Side-chain replacements in a minibinder against ribosome-binding factor A

The target, bacterial ribosome-binding factor A: METRRTRRVADLLHHEIAWVLERELKDPRVGFVTVTGVKVSADLRHARVYYTVLGDEAQRAETQRGLDSARAFVRRAVGMRMRIKVVPDLKFVYDEAFERGLRTQAAIEDIADDAENPDR

The starting design, an 88-residue minibinder: QKEDAKKEFLAVKKELRRLMKEFKNDKEVRQLLARFKVAYKRFQKSGNPSDYYALTSIFRQFKRFLKKAKRRRQRRRRRRRREREEEE

The predicted pose of the binder on its target:
């Protein structure tokens, strides 16, 4: 269940986690990752960090392993940046809904070439 | 904020399409364009900070990806040339 408080914490975490992943994480297994959303538990002790990554299934698997290995580092780095007493435990979850959107978008491009709505 | 994001998206989309031509419709560039479009649609519907952060992250990482891909293609061409010379 999300409240206004948990939503604000989730948005702040999203921004800070993305920064850490882009600027501070040096694991070569982690590809071009984009954080697409963060959901925080009602007690603020756990956060699911949804992400996507460029590439194929092999790159996705390598990225998941690298992110799992980096959980403690990212949590610590985010805590230092946010200066909060309790940082939620992080779990990195591939964003399956985003992937479904990608498959739909690829099918559209194969058929229509995107000429119908150039502003989109 | 939405109007600024739309202008930014259209400019980035134009640059991405130009780069698709430069790289002869590279599969990974096509994937990144699709990712950009999906992220933009999410932001258009929601207007929330999370979807905006995702959109800007994809653009920044696209620039890094192209730099990396260009260097990789050049190294592959040099290696294959050397391998053919050694076989002869």
């Amino acid at each position: 269940m999300e409240t206004r408080r948990t939503r604000r914490v989730a948005d702040l975490l999203h921004h800070e986690i993305a920064w850490v992943l882009e600027r501070e994480l040096k694991d070569p297994r982690v590809g071009f990752v984009t954080v697409t959303g963060v959901k925080v538990s009602a007690d603020l002790r756990h956060a699911r960090v949804y992400y996507t990554v460029l590439g194929d299934e092999a790159q996705r698997a390598e990225t998941q392993r690298g992110l799992d290995s980096a959980r403690a580092f990212v949590r610590r780095a985010v805590g230092m940046r946010m200066r909060i007493k309790v940082v939620p435990d992080l779990k990195f979850v591939y964003d399956e809904a985003f992937e479904r959107g990608l498959r739909t978008q690829a099918a559209i491009e194969d058929i229509a070439d995107d000429a119908e709505n150039p502003d989109r | 904020q939405k109007e600024d994001a739309k202008k930014e998206f259209l400019a980035v989309k134009k640059e991405l399409r130009r780069l698709m031509k430069e790289f002869k419709n590279d599969k990974e560039v096509r994937q990144l364009l699709a990712r950009f479009k999906v992220a933009y649609k999410r932001f258009q519907k929601s207007g929330n900070p999370s979807d905006y952060y995702a959109l800007t992250s994809i653009f920044r990482q696209f620039k890094r990806f192209l730099k990396k891909a260009k260097r990789r293609r050049q190294r592959r061409r040099r290696r294959r040339r050397r391998e053919r010379e050694e076989e002869e």

The binder meets the target with its second and third helices. Helix 2 lies against the target's hydrophobic Leu54, Phe98 and Leu102, with Asp95, Gln105 and Glu109 nearby. Helix 3 covers target Phe32, Val33 and Thr34 and reaches the target helix bearing Asp11, His14, His15 and Glu22.

All structures and outcomes here are computed predictions, unverified by experiment. Each trial alters the running best, which at first is the starting design.

Trial 1. Binder Gln31 touches target Leu54 and hydrogen-bonds to the Gly55 backbone, binder Ser57 hydrogen-bonds to target Glu22, and binder Phe65 has no lasting partner. Gln31Met, Ser57Ile and Phe65Tyr: keep or toss?

Prediction: Toss; modelled binding worsens greatly. Met31 and Tyr65 hold nothing on the target, and Ile57 rests against target Thr34. The lost hydrogen bonds may contribute, but no single replacement can be blamed.

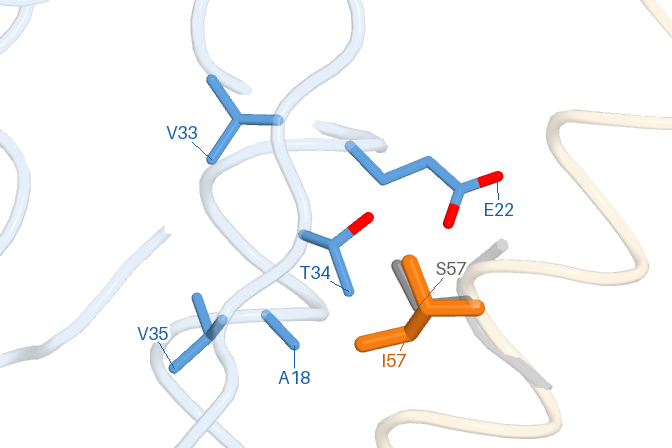
Ser57Ile, with the old side chain in gray, the new in orange, and target residues including Glu22 and Thr34 in blue. The close-ups each come from a single predicted structure, whose polar contacts are dashed; a bond that most other predictions lack is treated as absent in the text.

Trial 2. Binder Ala34 touches target Gln105, binder Tyr53 lies against target His14 and His15, and binder Ser57 bonds to target Glu22. Say we introduce Ala34Lys, Tyr53Arg and Ser57Ala. Gain, loss, or no real change?

Prediction: A large loss in expected binding. The variant cannot be placed reliably on the target, so its contacts are unknown. Removing both an aromatic ring and a hydroxyl plausibly undermines the hold of helix 3.

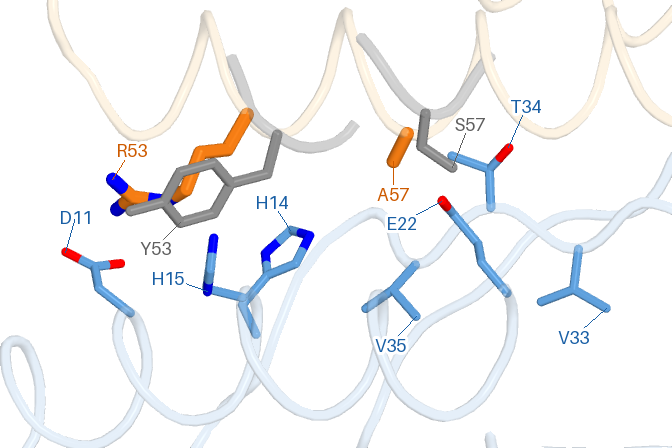
Tyr53Arg and Ser57Ala, overlaid on the earlier design's pose near target His14, His15 and Glu22.

Trial 3. Binder Arg35 hydrogen-bonds to target Thr52 and the Val53 backbone while lying against Val53, Leu54, Phe98 and Leu102. Binder Lys41 hydrogen-bonds to target Gln105, and binder Arg64 grazes target Glu22 and Phe32. Do Arg35Lys, Lys41Tyr and Arg64Leu leave the target bound more firmly than the running best does?

Prediction: No, less firmly in the model. Lys35 retains much of the packing but bonds to target Thr34 instead. Tyr41 touches target Gln105 without a hydrogen bond, and Leu64 has no regular partner. The altered polar contacts at any of these positions could be responsible.

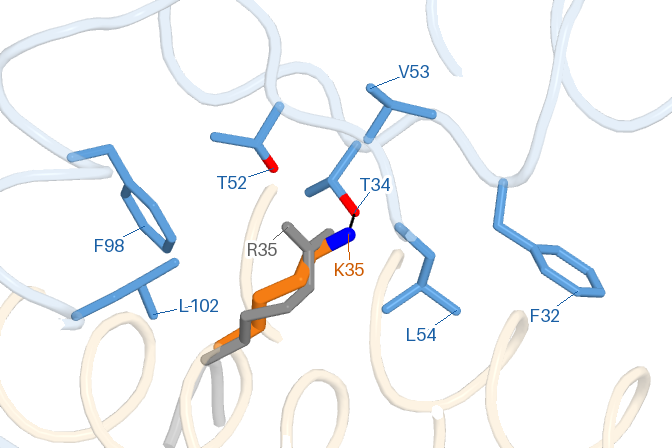
Arg35Lys among target Thr34, Thr52, Leu54, Phe98 and Leu102.

Trial 4. Binder Phe9 and Leu10, in helix 1, make no lasting target contact, and binder Arg64 only brushes target Glu22 and Phe32. Phe9Asp, Leu10Asn and Arg64Glu: keep or toss?

Prediction: Toss; computed binding is far worse, and no dependable arrangement of the complex emerges. Polar groups at positions 9 and 10 may disrupt the binder's own hydrophobic core, and Glu64 may repel target Glu22.

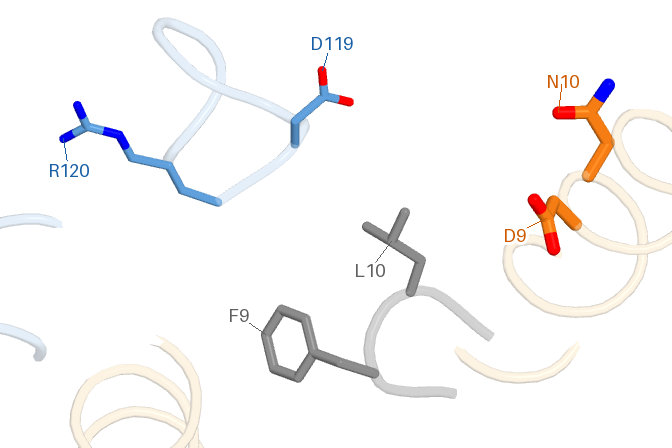
Phe9Asp and Leu10Asn, overlaid on the earlier design's pose, with target Asp119 and Arg120.

Trial 5. Binder Arg35 combines hydrogen bonds to target Thr52 and Val53 with hydrophobic packing. Say we make Arg35Leu alone. Gain, loss, or no real change?

Prediction: No real change in modelled binding, and the replacement is not carried forward. Leu35 gives up the hydrogen bonds but still meets target Leu54, Phe98 and Leu102. Elsewhere, binder Leu32 and Leu33 pick up contacts and binder Gln61 loses its bond to target Thr34. Nonpolar packing seems sufficient at position 35.

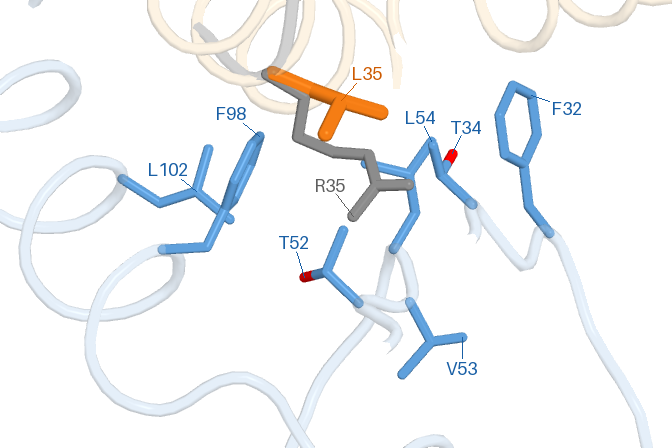
Arg35Leu beside target Leu54, Phe98 and Leu102.

Trial 6. Binder Lys68, in helix 3, has no consistent target partner. Does Lys68Glu leave the target bound more firmly?

Prediction: No, about as firmly in the model, so Lys68 stays. Glu68 also leaves the target alone, which probably explains why reversing the charge matters so little.

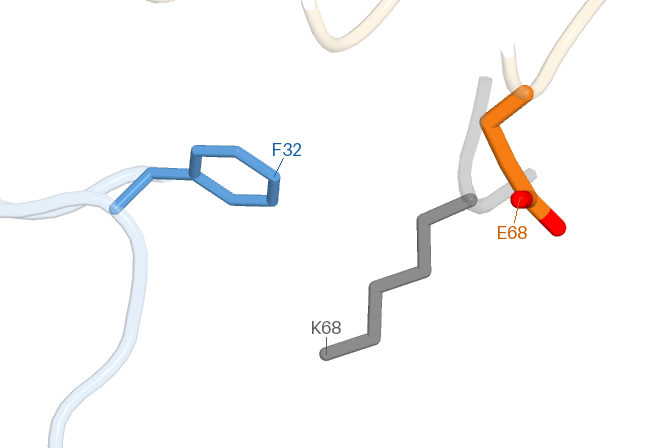
Lys68Glu with target Phe32.

Trial 7. Binder Arg35 bonds to target Thr52 and Val53, binder Arg60 forms a salt bridge with target Glu22, and binder Arg64 skims target Glu22 and Phe32. Arg35Leu, Arg60Asn and Arg64Gln: keep or toss?

Prediction: Toss; expected binding worsens. Leu35 packs as in trial 5, Asn60 scarcely reaches target Glu22, and Gln64 makes no lasting contact. Since Arg35Leu alone is neutral, the likelier cause is the removal of positive charge near that glutamate.

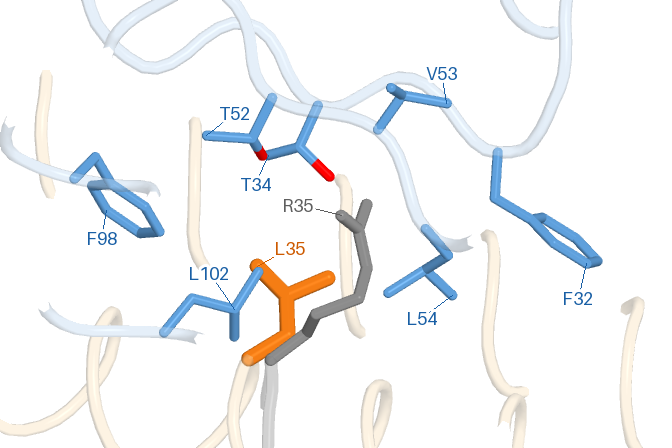
Arg35Leu with target Thr52, Val53, Leu54, Phe98 and Leu102.

Trial 8. Binder Arg42, in helix 2, forms a salt bridge with target Asp95 and leans on Phe98. Say we build in Arg42His. Gain, loss, or no real change?

Prediction: A large loss in computed binding. His42 still touches target Phe98, but the salt bridge is gone. Histidine, shorter and mostly uncharged, is probably a poor partner for the aspartate.

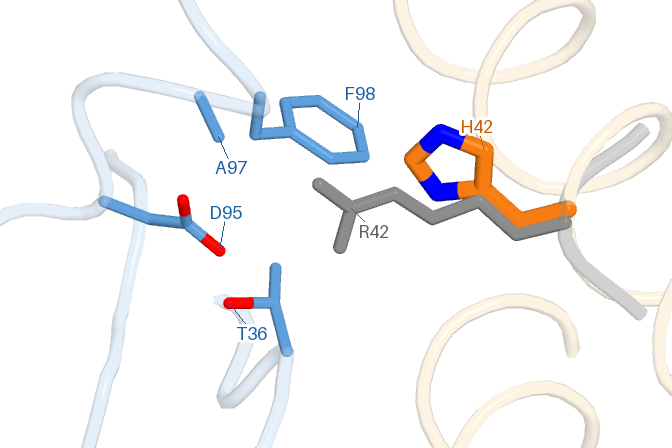
Arg42His near target Asp95 and Phe98.

Trial 9. Binder Gln61, in helix 3, touches target Phe32 and hydrogen-bonds to Thr34 and the Val33 backbone. Does Gln61Arg hold the target more firmly than the running best does?

Prediction: No, far less firmly in the model. Arg61 keeps only the contact with target Phe32, and binder Arg35 stops packing against target Val53. A long, charged side chain seems ill suited to a strand edge that a compact amide can bond to.

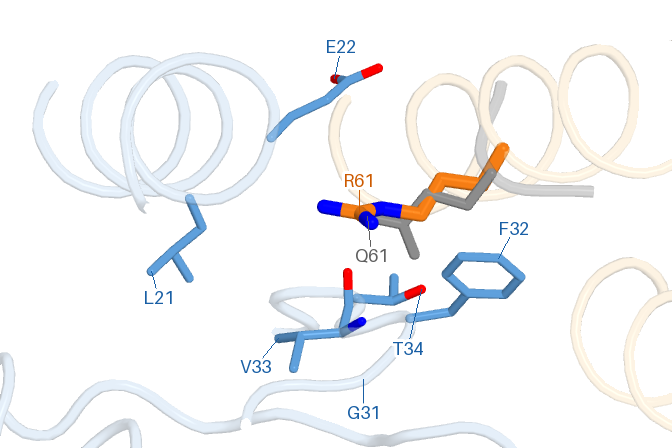
Gln61Arg beside target Phe32, Val33 and Thr34.

Trial 10. Binder Arg42 pairs with target Asp95 and lies against Phe98. Arg42Pro: keep or toss?

Prediction: Toss; modelled binding worsens sharply. Pro42 loses both partners, although binder Gln61 gains a bond to the backbone of target Phe32. Proline lacks a backbone amide hydrogen, so it may also distort helix 2.

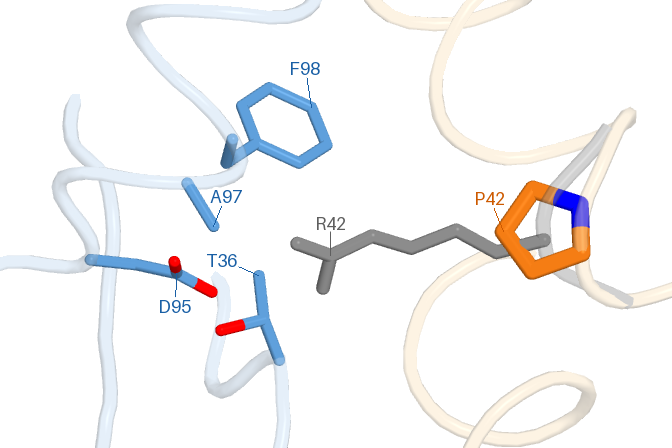
Arg42Pro near target Asp95 and Phe98.

Trial 11. Binder Lys13 grazes target Pro118 and Asp119, binder Lys37 touches target Gln105 and forms a salt bridge with Glu109, and binder Ala39 meets target Phe98. Say we introduce Lys13Met, Lys37Leu and Ala39Met. Gain, loss, or no real change?

Prediction: A large loss in expected binding. Met13 touches target Ala115, Leu37 switches to target Ile111, and Met39 remains against target Phe98. The missing salt bridge, crowding at position 39 or the change at position 13 could each contribute.

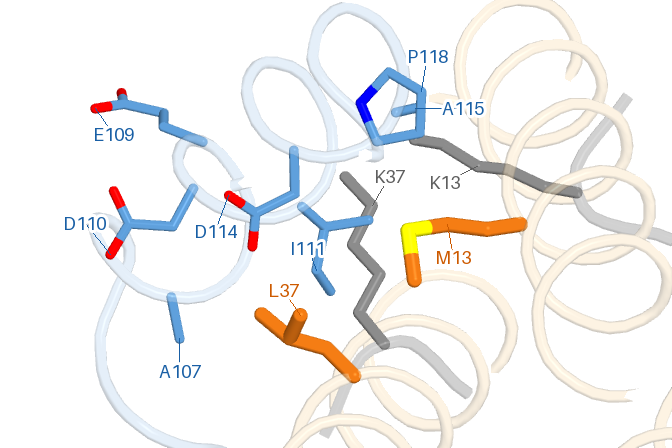
Lys37Leu and Lys13Met with target Glu109, Ile111, Ala115 and Pro118.

Trial 12. Binder Ala34 touches target Gln105, binder Arg35 bonds to target Thr52 and Val53, and binder Arg42 pairs with target Asp95. Do Ala34Leu, Arg35Met and Arg42Tyr leave the target bound more firmly?

Prediction: No, about as firmly in the model, and the set is not adopted. Leu34 reaches target Gln105 and Ala106, Met35 lies against target Phe98 and Leu102, and Tyr42 touches only target Phe98. Given trials 8 and 10, something probably offsets the lost salt bridge, whether the tyrosine ring or the other replacements.

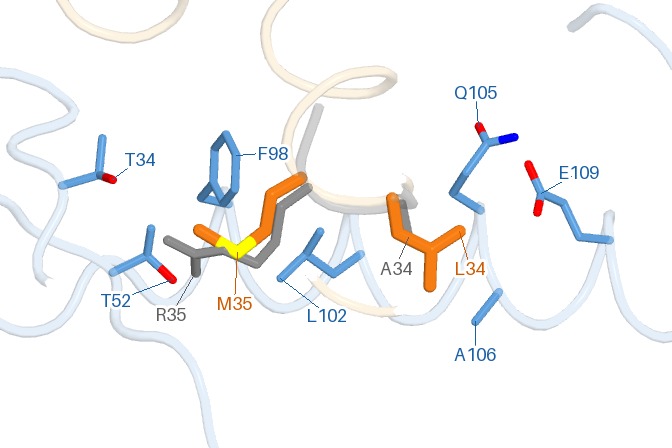
Arg35Met and Ala34Leu beside target Phe98, Leu102, Gln105 and Ala106.

Trial 13. Binder Tyr53, in helix 3, rests against target His14 and His15. Tyr53Asn: keep or toss?

Prediction: Toss; computed binding is much worse. Asn53 reaches only target His14, and binder Arg35 loses its packing against target Val53. A small amide probably cannot substitute for a broad ring spanning the histidines.

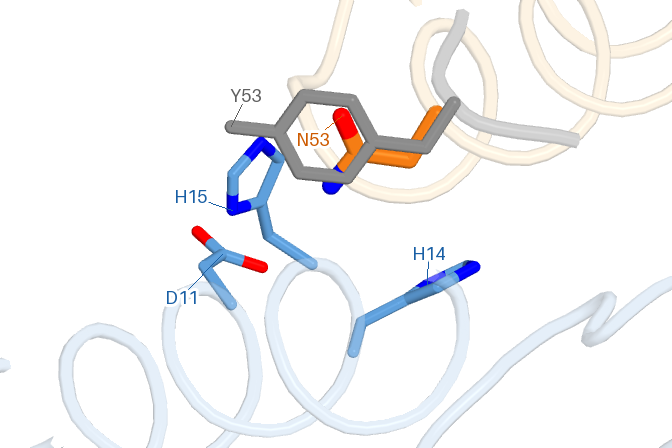
Tyr53Asn with target Asp11, His14 and His15.

Trial 14. Binder Lys13, in helix 1, makes only glancing contact with target Pro118 and Asp119. Say we make Lys13Arg. Gain, loss, or no real change?

Prediction: A large loss in modelled binding, with no trustworthy placement of the binder. The charge is unchanged and the original contacts are faint, so they do not explain this result.

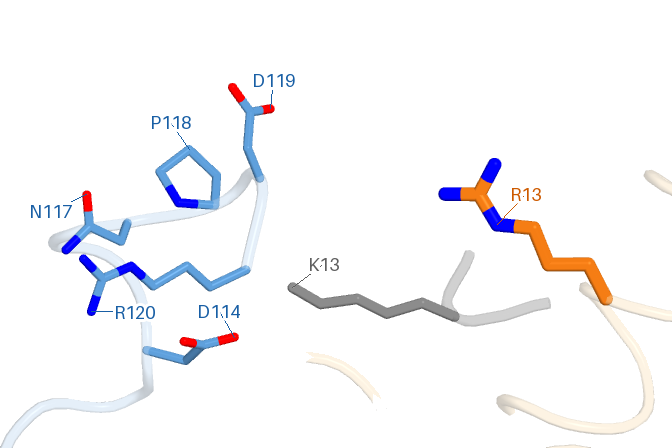
Lys13Arg, overlaid on the earlier design's pose near target Pro118 and Asp119.

Trial 15. Binder Ala34, in helix 2, touches only target Gln105. Does Ala34Leu alone leave the target bound more firmly than the running best does?

Prediction: Yes, more firmly in the model, and this variant becomes the running best. Leu34 extends across target Gln105, Ala106 and Glu109. It likely fills space along the target helix that alanine's methyl group leaves open.

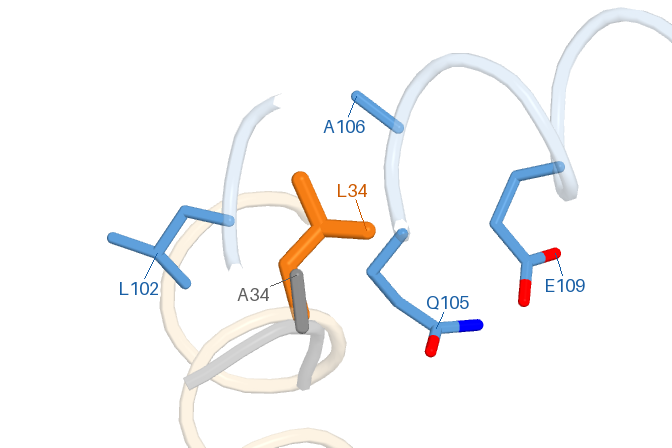
Ala34Leu against target Leu102, Gln105, Ala106 and Glu109.

Trial 16. In the running best, which now carries Leu34, binder Gln61 touches target Phe32 and hydrogen-bonds to Thr34. Gln61Asn: keep or toss?

Prediction: Either. Expected binding is essentially unaffected, and Gln61 stays. Asn61 preserves those contacts and also bonds to the backbone of target Val33, suggesting that either amide fits here.

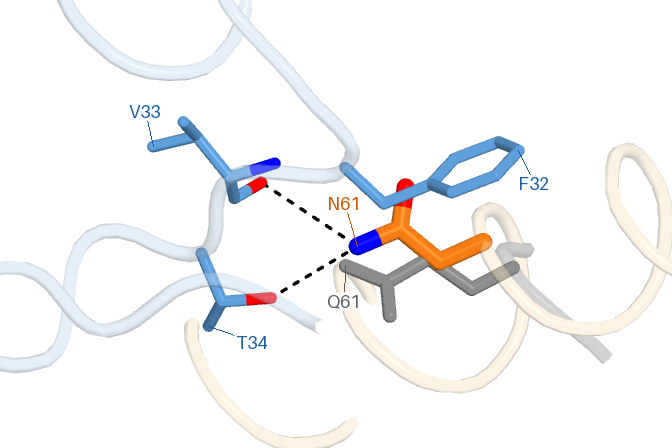
Gln61Asn beside target Phe32, Val33 and Thr34.

Trial 17. Binder Lys45, in helix 2, has no persistent target contact. Say we introduce Lys45Ala. Gain, loss, or no real change?

Prediction: No real change in computed binding, so Lys45 stays. Ala45 is equally uninvolved, while binder Arg35 gains a bond to target Thr34 and binder Glu28 loses touch with target Leu54. The lysine appears to add little to the interface.

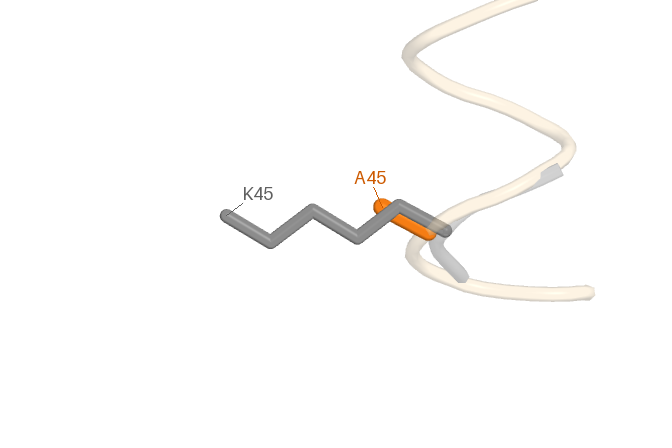
Lys45Ala, with no target residue near enough to be drawn.

Trial 18. Binder Arg35 bonds to target Thr52 and the Val53 backbone and also touches Leu54 and Leu102. Binder Ser50 hydrogen-bonds to target His14, and binder Gln61 engages target Phe32 and Thr34. Do Arg35Met, Ser50Gln and Gln61Asn leave the target bound more firmly?

Prediction: Yes, more firmly in the model, and all three enter the running best. Met35 lies against target Phe98 and Leu102. Gln50 touches and hydrogen-bonds to target Asp11, His14 and Val38, bonding to the last through its backbone. Asn61 behaves as in trial 16, and binder Phe65 now meets target Leu54. The longer reach of Gln50 is a plausible contributor, but it is not tested alone, so the credit belongs to the combination.

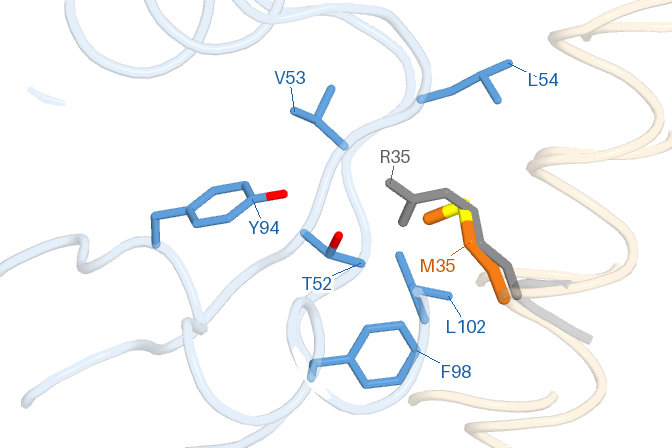
Arg35Met among target Thr52, Val53, Leu54, Phe98 and Leu102.

Trial 19. Binder Ala5, in helix 1, makes no lasting contact with the target. Ala5Ile: keep or toss?

Prediction: Either. Modelled binding is about the same, and Ala5 stays. Ile5 finds no partner either, probably because it sits too far from the interface.

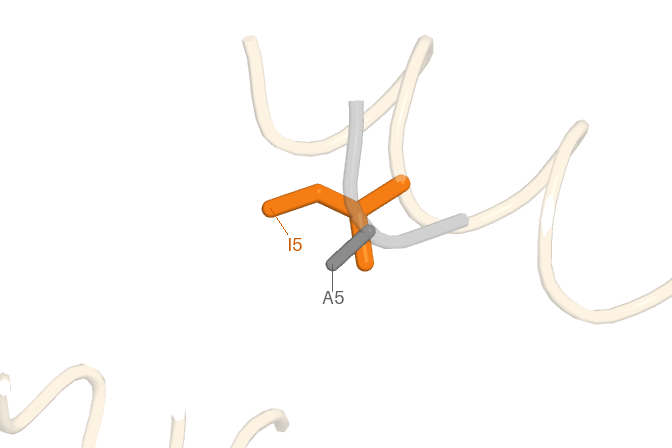
Ala5Ile, with no target residue close enough to appear.

The best design overall comes from trial 18 and carries Ala34Leu, Arg35Met, Ser50Gln and Gln61Asn. It is predicted to bind better than the starting design, and its interface is modelled with confidence.

Its sequence: QKEDAKKEFLAVKKELRRLMKEFKNDKEVRQLLLMFKVAYKRFQKSGNPQDYYALTSIFRNFKRFLKKAKRRRQRRRRRRRREREEEE

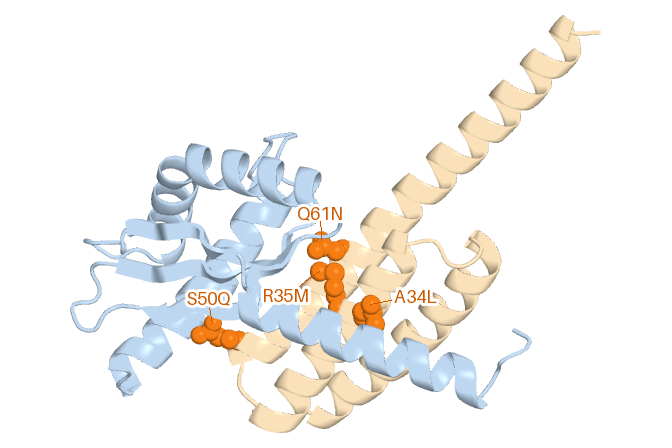
The whole final complex, with the target pale blue, the binder pale orange and the side chains that differ from the start as orange spheres.

On binder helix 2, the predictions favor a hydrophobic center with polar edges. Leucine at position 34 covers target Gln105 and Ala106, and it is the only replacement shown to help on its own. Binder Met35 and Val38 cover target Phe98 and Leu102, and position 35 also tolerates leucine or arginine. At the edges, binder Arg42 pairs with target Asp95, binder Lys37 with target Glu109, and binder Gln31 and Lys41 supply hydrogen bonds. Of these edge residues, only Arg42 is tested by single replacements.

On binder helix 3, they favor tyrosine at position 53 against target His14 and His15, and asparagine or glutamine at position 61 beside target Phe32, Val33 and Thr34. Evidence from combined replacements, which is less certain, supports glutamine at position 50 reaching target Asp11 and His14, with binder Ser57 and Arg60 facing target Glu22.

The predictions argue against histidine or proline at binder position 42, asparagine at 53, arginine at 61 and, for unclear reasons, arginine at 13. Stripping positive charge from around target Glu22 or making binder positions 9 and 10 polar also looks risky. The replacements tried at binder positions 5, 45 and 68, away from the contact surface, make little predicted difference.